Mutating a nanobody against a Lentzea RapZ C-terminal domain-containing protein

The starting design is a nanobody that sits on a mostly helical patch of its target, a RapZ C-terminal domain-containing protein from Lentzea. All structures and binding changes here are computed, not measured.

Target sequence: MKNTVLYRLISFSYLHNQPPEADLLFDVRRTMHEPPVFAGDLAGVDGRDHEVQQAVMAHPTAEAVVHLGTVFADTMSFQDKSCVIAIGCSHGRHRSVALVERLASELARFGLPTDVRHMRLELLENPPAGGGVG

Starting design: QVQLVESGGGVVQAGGSLRLSCAASGSISGHRVMAWYRQAPGNVRRLVAAIRAGNGKTNYEDSVRGRFTISRDNAENTVSLQMNSLKPEDTAIYYCNVYQLDLSRIGPIESWGQGTQVTVSS

Co-folded model of the target and the binder:
């Protein structure tokens, strides 16, 4: 039986999810205002898209979030311990998703395997019974 | 900034062994991955082996697993690649790489050596 330590990365929406329990949580609502393009040309695309990620990573706070999240996870790995890192924004489709995707890429560069969950995108793809509106 | 100096390349017959060494100097973080990449003529540079500074966990390209061993010294300023059972397809320029995060600045710092030629003759 293999004991693989997985680093759990969670994106969520403060408007549509309950914030998950996490060892480290980044709330980027105040520190990273949503670029106008996300309400326009990119509204139909989420943070898994490369252009969304490039737009999000242009903000200096985004680089800091990825950096600090990576240092935290790498430090936990010194003790062979996993962790949960959560990133939340208002709508949970662009900023938080893009940041989790980029954090996962950085952790992969450090050889730290991840388990990624996008809580808002899960609701959009699997709405609650009765065909919820979201 | 990190400076990387590789050594140990050369010409060897198939089935032979070589040991590559890379000495790192300058600003070195405990949050780093040290690696060897290689680039064969006409091809892209590819990861061969990596070792994490913090817990020493290693990762290997499938084609070298069991034949190559990456290691670091106790001071973690030198990374080595022991290459056994060498094949002609191992012929390439081998590059030392350090990828690190420094608490004193935001963003990763990546450094490359100049490369050392390994040629395996049949």
């Amino acid at each position: 039986m293999k004991n693989t330590v997985l680093y759990r990365l969670i994106s969520f929406s403060y408007l549509h999810n309950q914030p998950p329990e996490a060892d480290l949580l980044f709330d980027v609502r105040r520190t990273m205002h949503e670029p106008p393009v996300f309400a326009g040309d990119l509204a139909g695309v989420d943070g898994r898209d490369h252009e969304v990620q490039q737009a999000v990573m242009a903000h200096p706070t985004a680089e800091a979030v990825v950096h600090l999240g990576t240092v935290f996870a790498d430090t936990m790995s010194f003790q062979d311990k996993s962790c949960v890192i959560a990133i939340g924004c208002s709508h949970g489709r662009h900023r938080s998703v893009a940041l989790v995707e980029r954090l996962a890429s950085e952790l992969a560069r450090f050889g730290l395997p991840t388990d990624v969950r996008h809580m808002r995108l899960e609701l959009l793809e699997n709405p609650p019974a009765g065909g919820g509106v979201g | 900034q990190v400076q990387l100096v590789e050594s140990g390349g050369g010409v060897v017959q198939a089935g032979g062994s070589l040991r590559l060494s890379c000495a790192a100097s300058g600003s070195i973080s405990g949050h780093r991955v040290m690696a060897w990449y290689r680039q064969a003529p006409g091809n892209v540079r590819r990861l061969v082996a990596a070792i994490r500074a913090g817990n020493g966990k290693t990762n290997y390209e499938d084609s070298v697993r069991g034949r190559f061993t990456i290691s670091r010294d106790n001071a973690e300023n030198t990374v080595s690649l022991q290459m056994n059972s060498l094949k002609p397809e191992d012929t390439a320029i081998y590059y030392c790489n350090v990828y690190q995060l420094d608490l004193s600045r935001i963003g990763p710092i990546e450094s490359w050596g100049q490369g050392t030629q390994v040629t395996v003759s049949s």

Numbering runs sequentially along each chain and follows no antibody scheme. In the binder's CDR1, His31 hydrogen-bonds to target Asp74 and lies against Val71, Thr75 and Phe78, while Val33 touches target Phe110. From CDR2, Arg52 and Asn55 reach target Ser77. CDR3 spans two helices, with Tyr99 and Glu110 near target Arg109 and residues 101 to 107 around target His67 and Val71. This design is the current lead to begin with, and each new design mutates whichever leads at the time.

Q: Is the N97Y, G107R design predicted to bind the target less well than the current lead?

A: Yes, far less well. In CDR3, Asn97 only grazes target Arg109, while the backbone of Gly107 hydrogen-bonds to target His67. With both enlarged, no reliable pose emerges. The added bulk may disturb the loop, but neither mutation can be singled out.

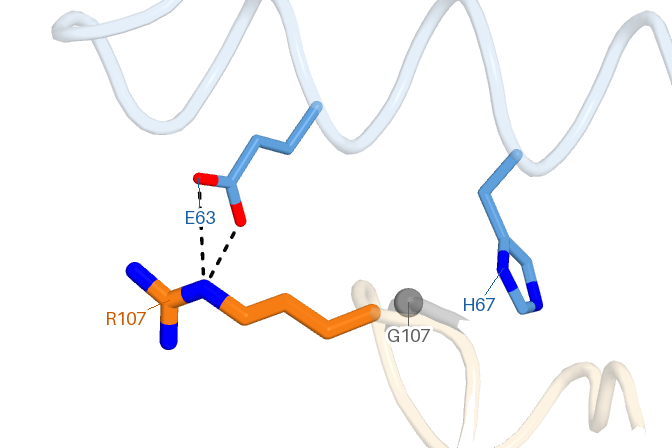
G107R near target Glu63 and His67, with the old side chain gray, the new one orange and target residues blue. Throughout, dashed lines are the polar contacts of just the one model drawn; some don't hold up in repeat predictions, and the text doesn't count them.

Q: Would the G30H, R52F design be predicted to bind more weakly than the current lead, or more strongly?

A: More strongly, by prediction. Binder Arg52 forms a salt bridge with target Asp74, hydrogen-bonds to Ser77 and the Phe110 backbone, and touches Leu112. Phe52 trades all this for packing against target Phe110 and Gly111. Binder His30, like the glycine, only skims the target. Binder His31 loses target Phe78, and Asn55 loses its bond to the Ser77 backbone. Arginine's polar contacts therefore seem dispensable. Both mutations carry forward in the new lead.

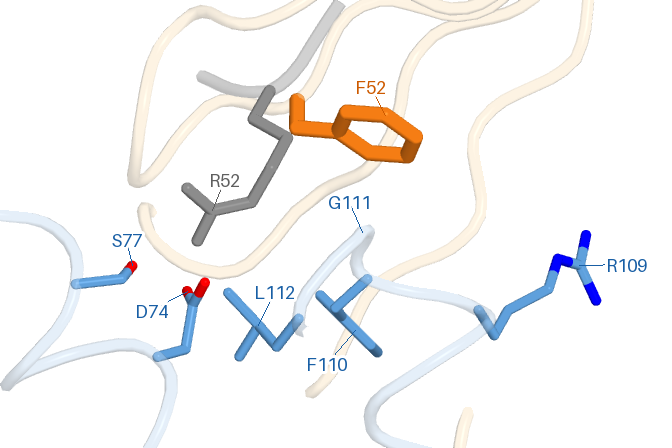
R52F among target Asp74, Ser77, Phe110, Gly111 and Leu112.

Q: Weaker or stronger, by prediction: the binder with R32V and I106Y?

A: Weaker, as modelled. CDR1 position 32 hardly reaches target Phe110 either way. Binder Tyr106 keeps the isoleucine's contacts with target Glu63, Ala64 and His67 and adds Leu68. However, binder Asp102 loses its backbone bond to target His67, and Leu103 leaves target Val71. The larger ring may displace the rest of CDR3.

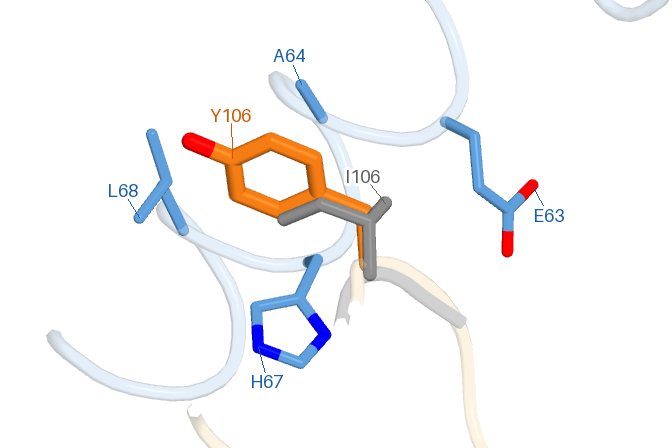
I106Y beside target Glu63, Ala64, His67 and Leu68.

Q: Is the R32M, Y99F design expected to be worse at binding than the current lead?

A: Yes, much worse. Binder Phe99 still lies against target Glu106, Arg109 and Phe110, but lacks the hydroxyl that lets tyrosine hydrogen-bond to Glu106. That is the visible loss, although binder Met32, as marginal a contact as the arginine, could contribute indirectly.

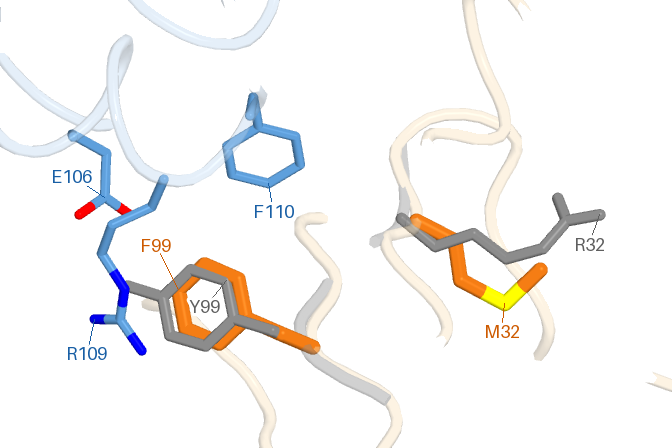
Y99F and R32M with target Glu106, Arg109 and Phe110.

Q: Does the N55R, Y99M design, as modelled, bind less well than the current lead?

A: Yes, less well in the prediction. Binder Met99 touches target Arg109 and Phe110 but gives up Glu106, and the salt bridge from binder Glu110 to target Arg109 disappears. Binder Arg55 stays peripheral, brushing target Ser77 and Asp80, and His31 regains target Phe78. Again the missing hydroxyl is a plausible cost.

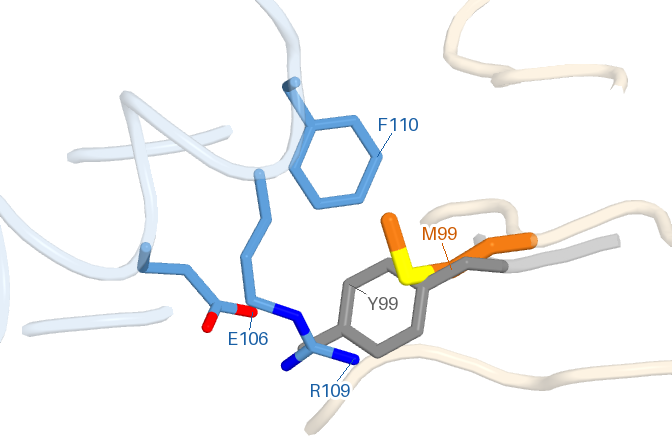
Y99M beside target Glu106, Arg109 and Phe110.

Q: Would Y99L with L101S make predicted binding weaker or stronger than in the current lead?

A: Far weaker, most likely, and the pose is uncertain. Binder Leu101 normally nestles among target His67, Thr70, Val71 and Phe110. A small, polar serine is poorly suited to covering that largely nonpolar surface, and leucine at 99 cannot supply tyrosine's hydrogen bond.

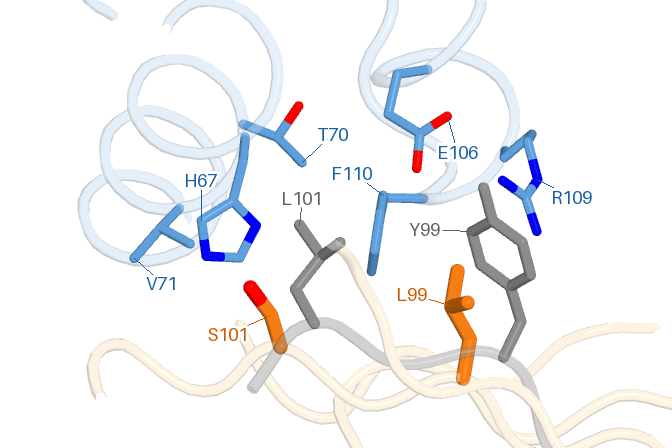
L101S and Y99L with target His67, Thr70, Val71, Glu106, Arg109 and Phe110.

Q: Weaker or stronger, as modelled: the binder with F52Q and Y99V?

A: Much weaker by prediction, with no dependable placement. Binder Phe52 and Tyr99 both rest on target Phe110, so two of its aromatic partners go at once. Valine is also too short and nonpolar to replace the bond to target Glu106. Glutamine's share of the loss is unknown.

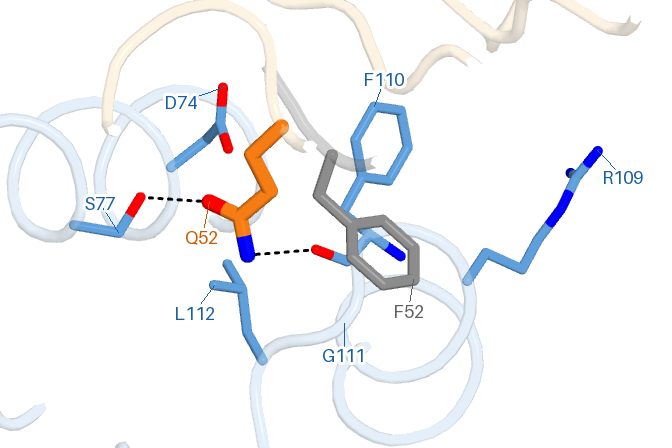
F52Q near target Asp74, Ser77, Phe110, Gly111 and Leu112.

Q: Is the D102G, G107K design expected to be worse at binding than the current lead?

A: Yes, it is predicted to be worse. Binder Lys107 gains a salt bridge to target Glu63, but both mutated positions lose their backbone bonds to target His67. Binder Ile106 picks up such a bond, while Leu103 slips off target Val71. Moving the glycine from 107 to 102 probably reshapes the loop at a cost the charge pair cannot repay.

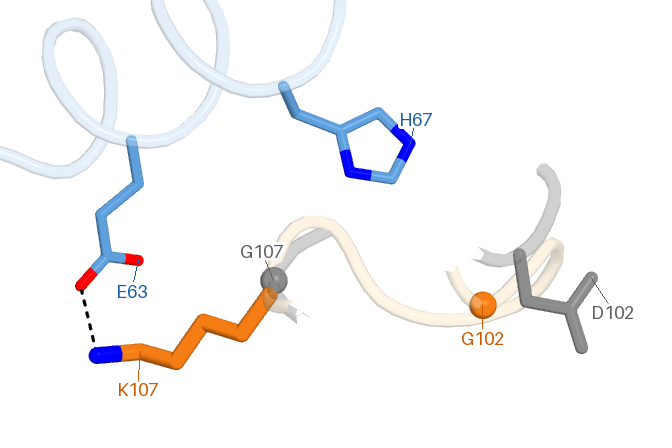
G107K and D102G with target Glu63 and His67.

Q: Is the D102G, E110T design expected to bind less well than the current lead?

A: Yes, by a wide margin. Binder Gly102 again only brushes target His67, and the short, neutral Thr110 cannot keep glutamate's salt bridge to target Arg109. The previous design shares D102G and falls less, which suggests that this bridge matters.

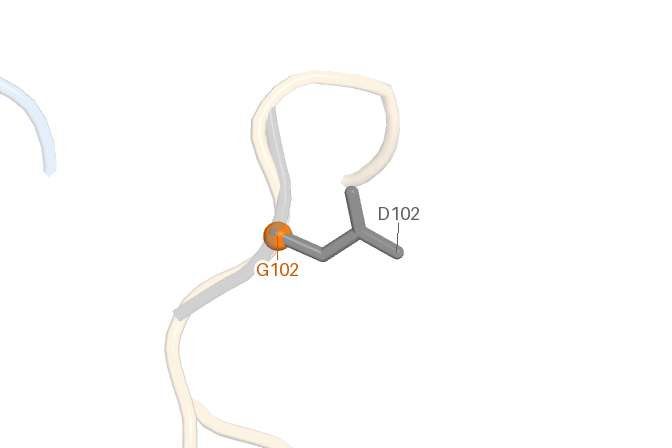
D102G, with no target residue close enough to be drawn.

Q: Would the H30I, G54R design be expected to bind more weakly than the current lead, or more strongly?

A: Probably neither; the predictions are roughly equal. Both binder positions start at the fringe. Ile30 now meets target Phe78, as does binder Ala53. Arg54 lies along target Ser77, Phe78 and Leu112 and hydrogen-bonds to the Gly111 backbone. These extra contacts do not explain the tie, and the lead is unchanged.

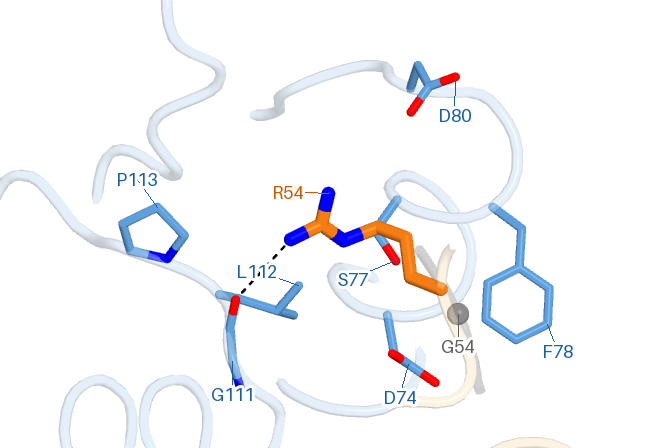
G54R near target Ser77, Phe78, Gly111 and Leu112.

Q: Weaker or stronger, by prediction: the binder with H31R and G54D?

A: Far weaker, as computed. Binder Arg31 forms a salt bridge with target Asp74 and a hydrogen bond to Thr75, but loses histidine's packing, including against Val71. Binder Asp54 finds no lasting partner. The compact ring may fit this helix better, or the new acid may be unwelcome near target Asp74.

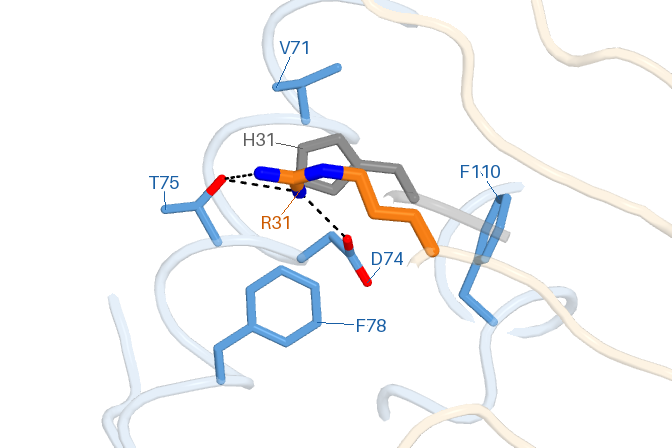
H31R beside target Val71, Asp74, Thr75 and Phe78.

Q: Is the H31G, L101S design predicted to be worse at binding than the current lead?

A: Yes, far worse in the model, which finds no convincing pose. Binder His31 and Leu101 both cover target Val71, and histidine also bonds to target Asp74. Shrinking both probably leaves the middle of the site without support.

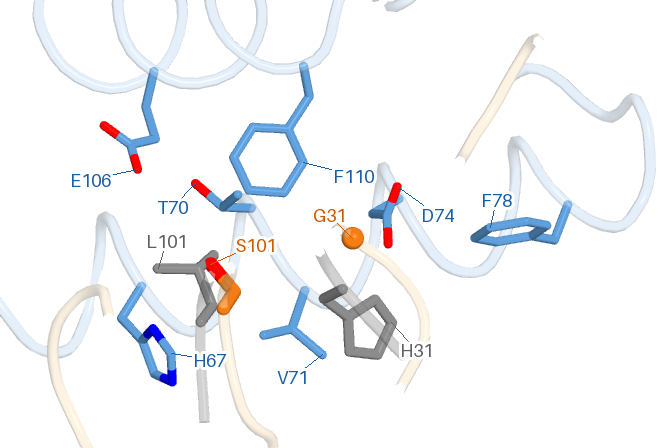
L101S and H31G with target His67, Thr70, Val71, Asp74 and Phe110.

Q: Does the R32F, F52W design, as modelled, bind less well than the current lead?

A: Yes, it is expected to bind less well. Binder Trp52 keeps the packing on target Phe110 and Gly111 and adds a hydrogen bond to the Phe110 backbone, while Phe32 scarcely reaches the target. Binder His31 exchanges packing on target Asp74 for Phe78. Extra bulk may nudge CDR1, but the contacts give no clear cause.

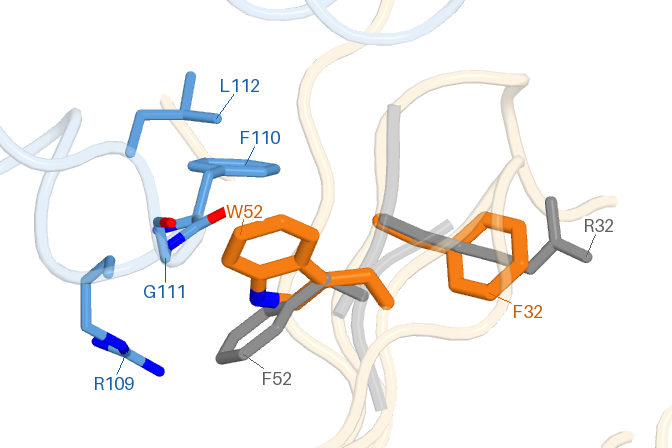
F52W and R32F with target Arg109, Phe110, Gly111 and Leu112.

Q: Would N97D with I106A make predicted binding weaker or stronger than in the current lead?

A: Much weaker, most likely. Binder Asp97 gains a salt bridge to target Arg109. Ala106, however, is too short to keep isoleucine's hold on target Glu63, Ala64 and His67, and binder Gly107 loses its backbone bond to His67. Nonpolar bulk at 106 appears to steady this end of CDR3.

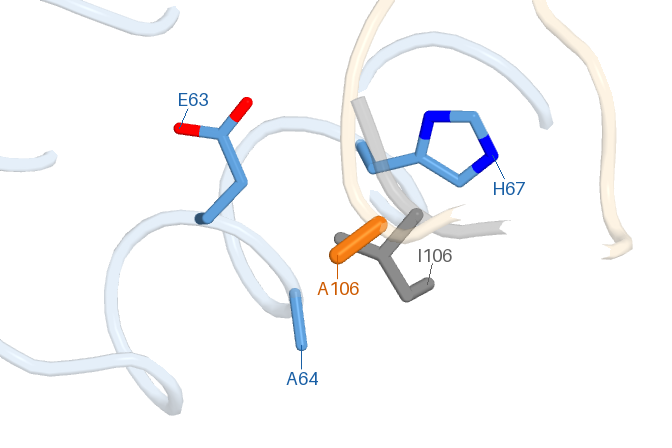
I106A beside target Glu63, Ala64 and His67.

Q: Weaker or stronger, as computed: the binder with V33M and L101E?

A: Far weaker by prediction, with no trustworthy pose. Binder Val33 and Leu101 both touch target Phe110. Glutamate would bring a charge into leucine's largely nonpolar seat, and the longer methionine might crowd it. Either could be responsible.

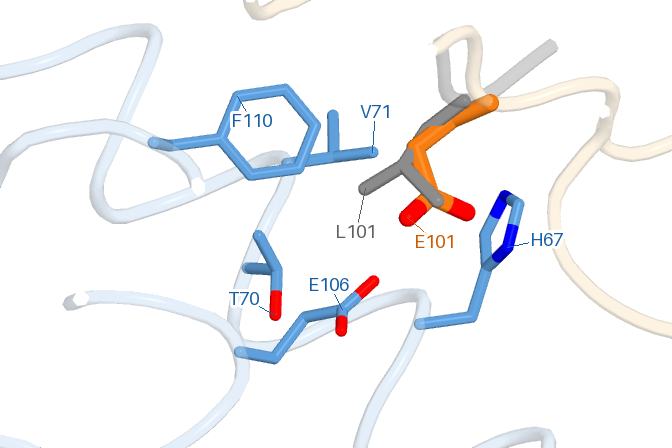
L101E, laid onto the earlier design's pose, near target His67, Thr70, Val71 and Phe110.

Q: Is the H30M, F52T design expected to be worse at binding than the current lead?

A: No, it is predicted to be better. Binder Met30 settles against target Phe78, which histidine only grazes, in a natural pairing of sulfur and an aromatic ring. The smaller Thr52 keeps target Phe110, and binder Lys57 takes over the contact with target Gly111. Position 52 seems not to need a ring, though the credit cannot be divided. Both mutations carry forward in the new lead.

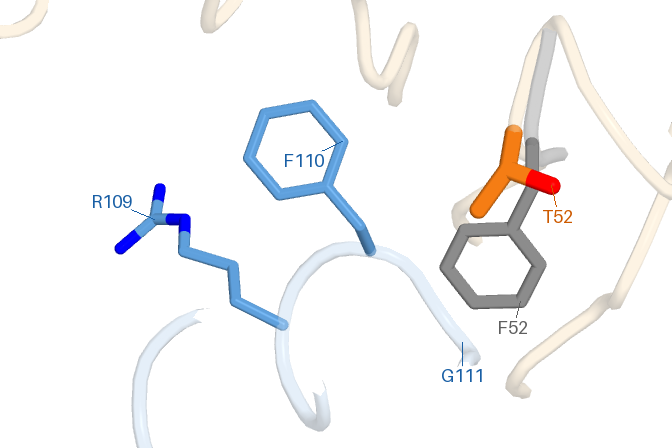
F52T beside target Arg109, Phe110 and Gly111.

Q: Is the Y99D, D102Y design predicted to bind less well than the current lead?

A: Yes, far less well, and its placement is unresolved. Aspartate at binder position 99 would remove the ring from target Arg109 and Phe110 and point an acid toward Glu106. Binder Tyr102 might also disturb the backbone bond that Asp102 makes to target His67.

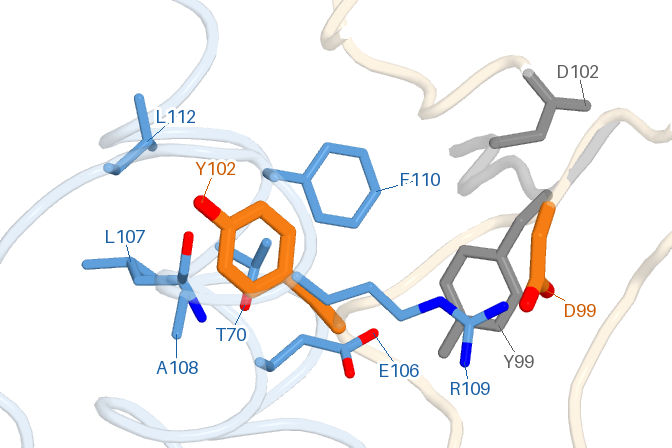
Y99D and D102Y, laid onto the earlier design's pose, near target Thr70, Glu106, Arg109 and Phe110.

Q: Would the L101I, G107D design be predicted to bind more weakly than the current lead, or more strongly?

A: Much more weakly, most likely. Binder Ile101 keeps all of leucine's partners, but Asp107 loses glycine's bond to target His67 and puts a negative charge near target Glu63. Binder Ile106 gains a backbone bond to His67 yet stops packing against it and Ala64. Repulsion and a shifted loop are the likelier causes, though isoleucine is not cleared.

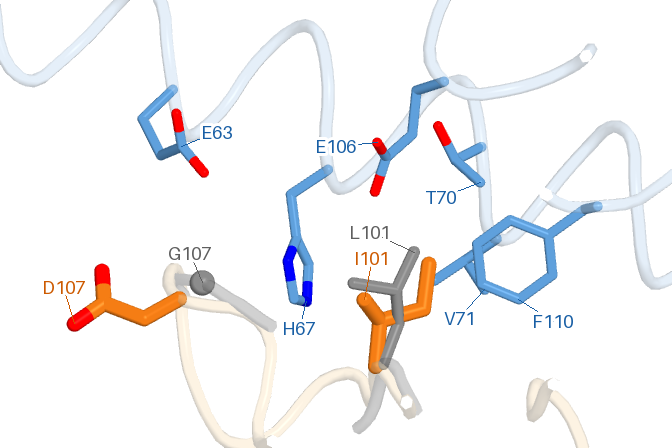
L101I and G107D with target Glu63, His67, Thr70, Val71 and Phe110.

The best design overall is the H30M, F52T variant, which differs from the start by G30M and R52T. It is predicted to bind far better than the start, with a well-defined interface.

Final design: QVQLVESGGGVVQAGGSLRLSCAASGSISMHRVMAWYRQAPGNVRRLVAAITAGNGKTNYEDSVRGRFTISRDNAENTVSLQMNSLKPEDTAIYYCNVYQLDLSRIGPIESWGQGTQVTVSS

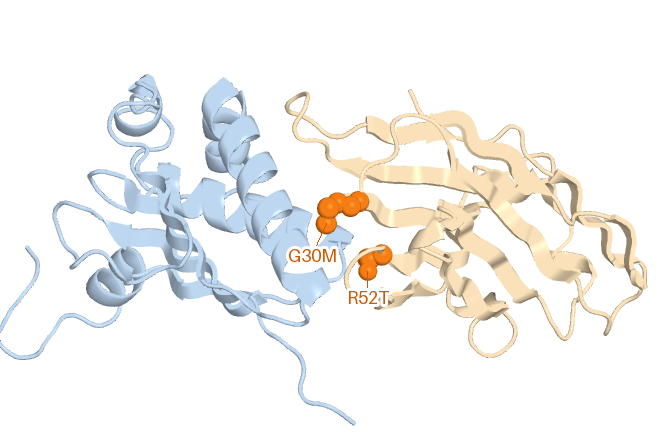
The final complex, with the target pale blue, the binder pale orange and side chains that differ from the start as orange spheres.

Because the mutations come in pairs, what this target wants is inferred. The predictions favor keeping the binder's central contacts: Tyr99 with its hydroxyl on target Glu106, nonpolar Leu101 and Val33 against target Phe110, and His31 over target Val71 and Asp74. They also favor the original CDR3 shape, with Asp102 and Gly107 bonding through their backbones to target His67, medium-sized nonpolar Ile106 beside them, and acidic Glu110 facing target Arg109.

The predicted gains come at the rim, with methionine at binder position 30 against target Phe78 and a neutral residue at 52, best as threonine, against target Phe110. The predictions argue against replacing Tyr99, making 101 polar, enlarging Gly107 or putting an acid near target Glu63. Avoid, too, trading packing or backbone bonds for a salt bridge, since every design that gains one is predicted to bind less well.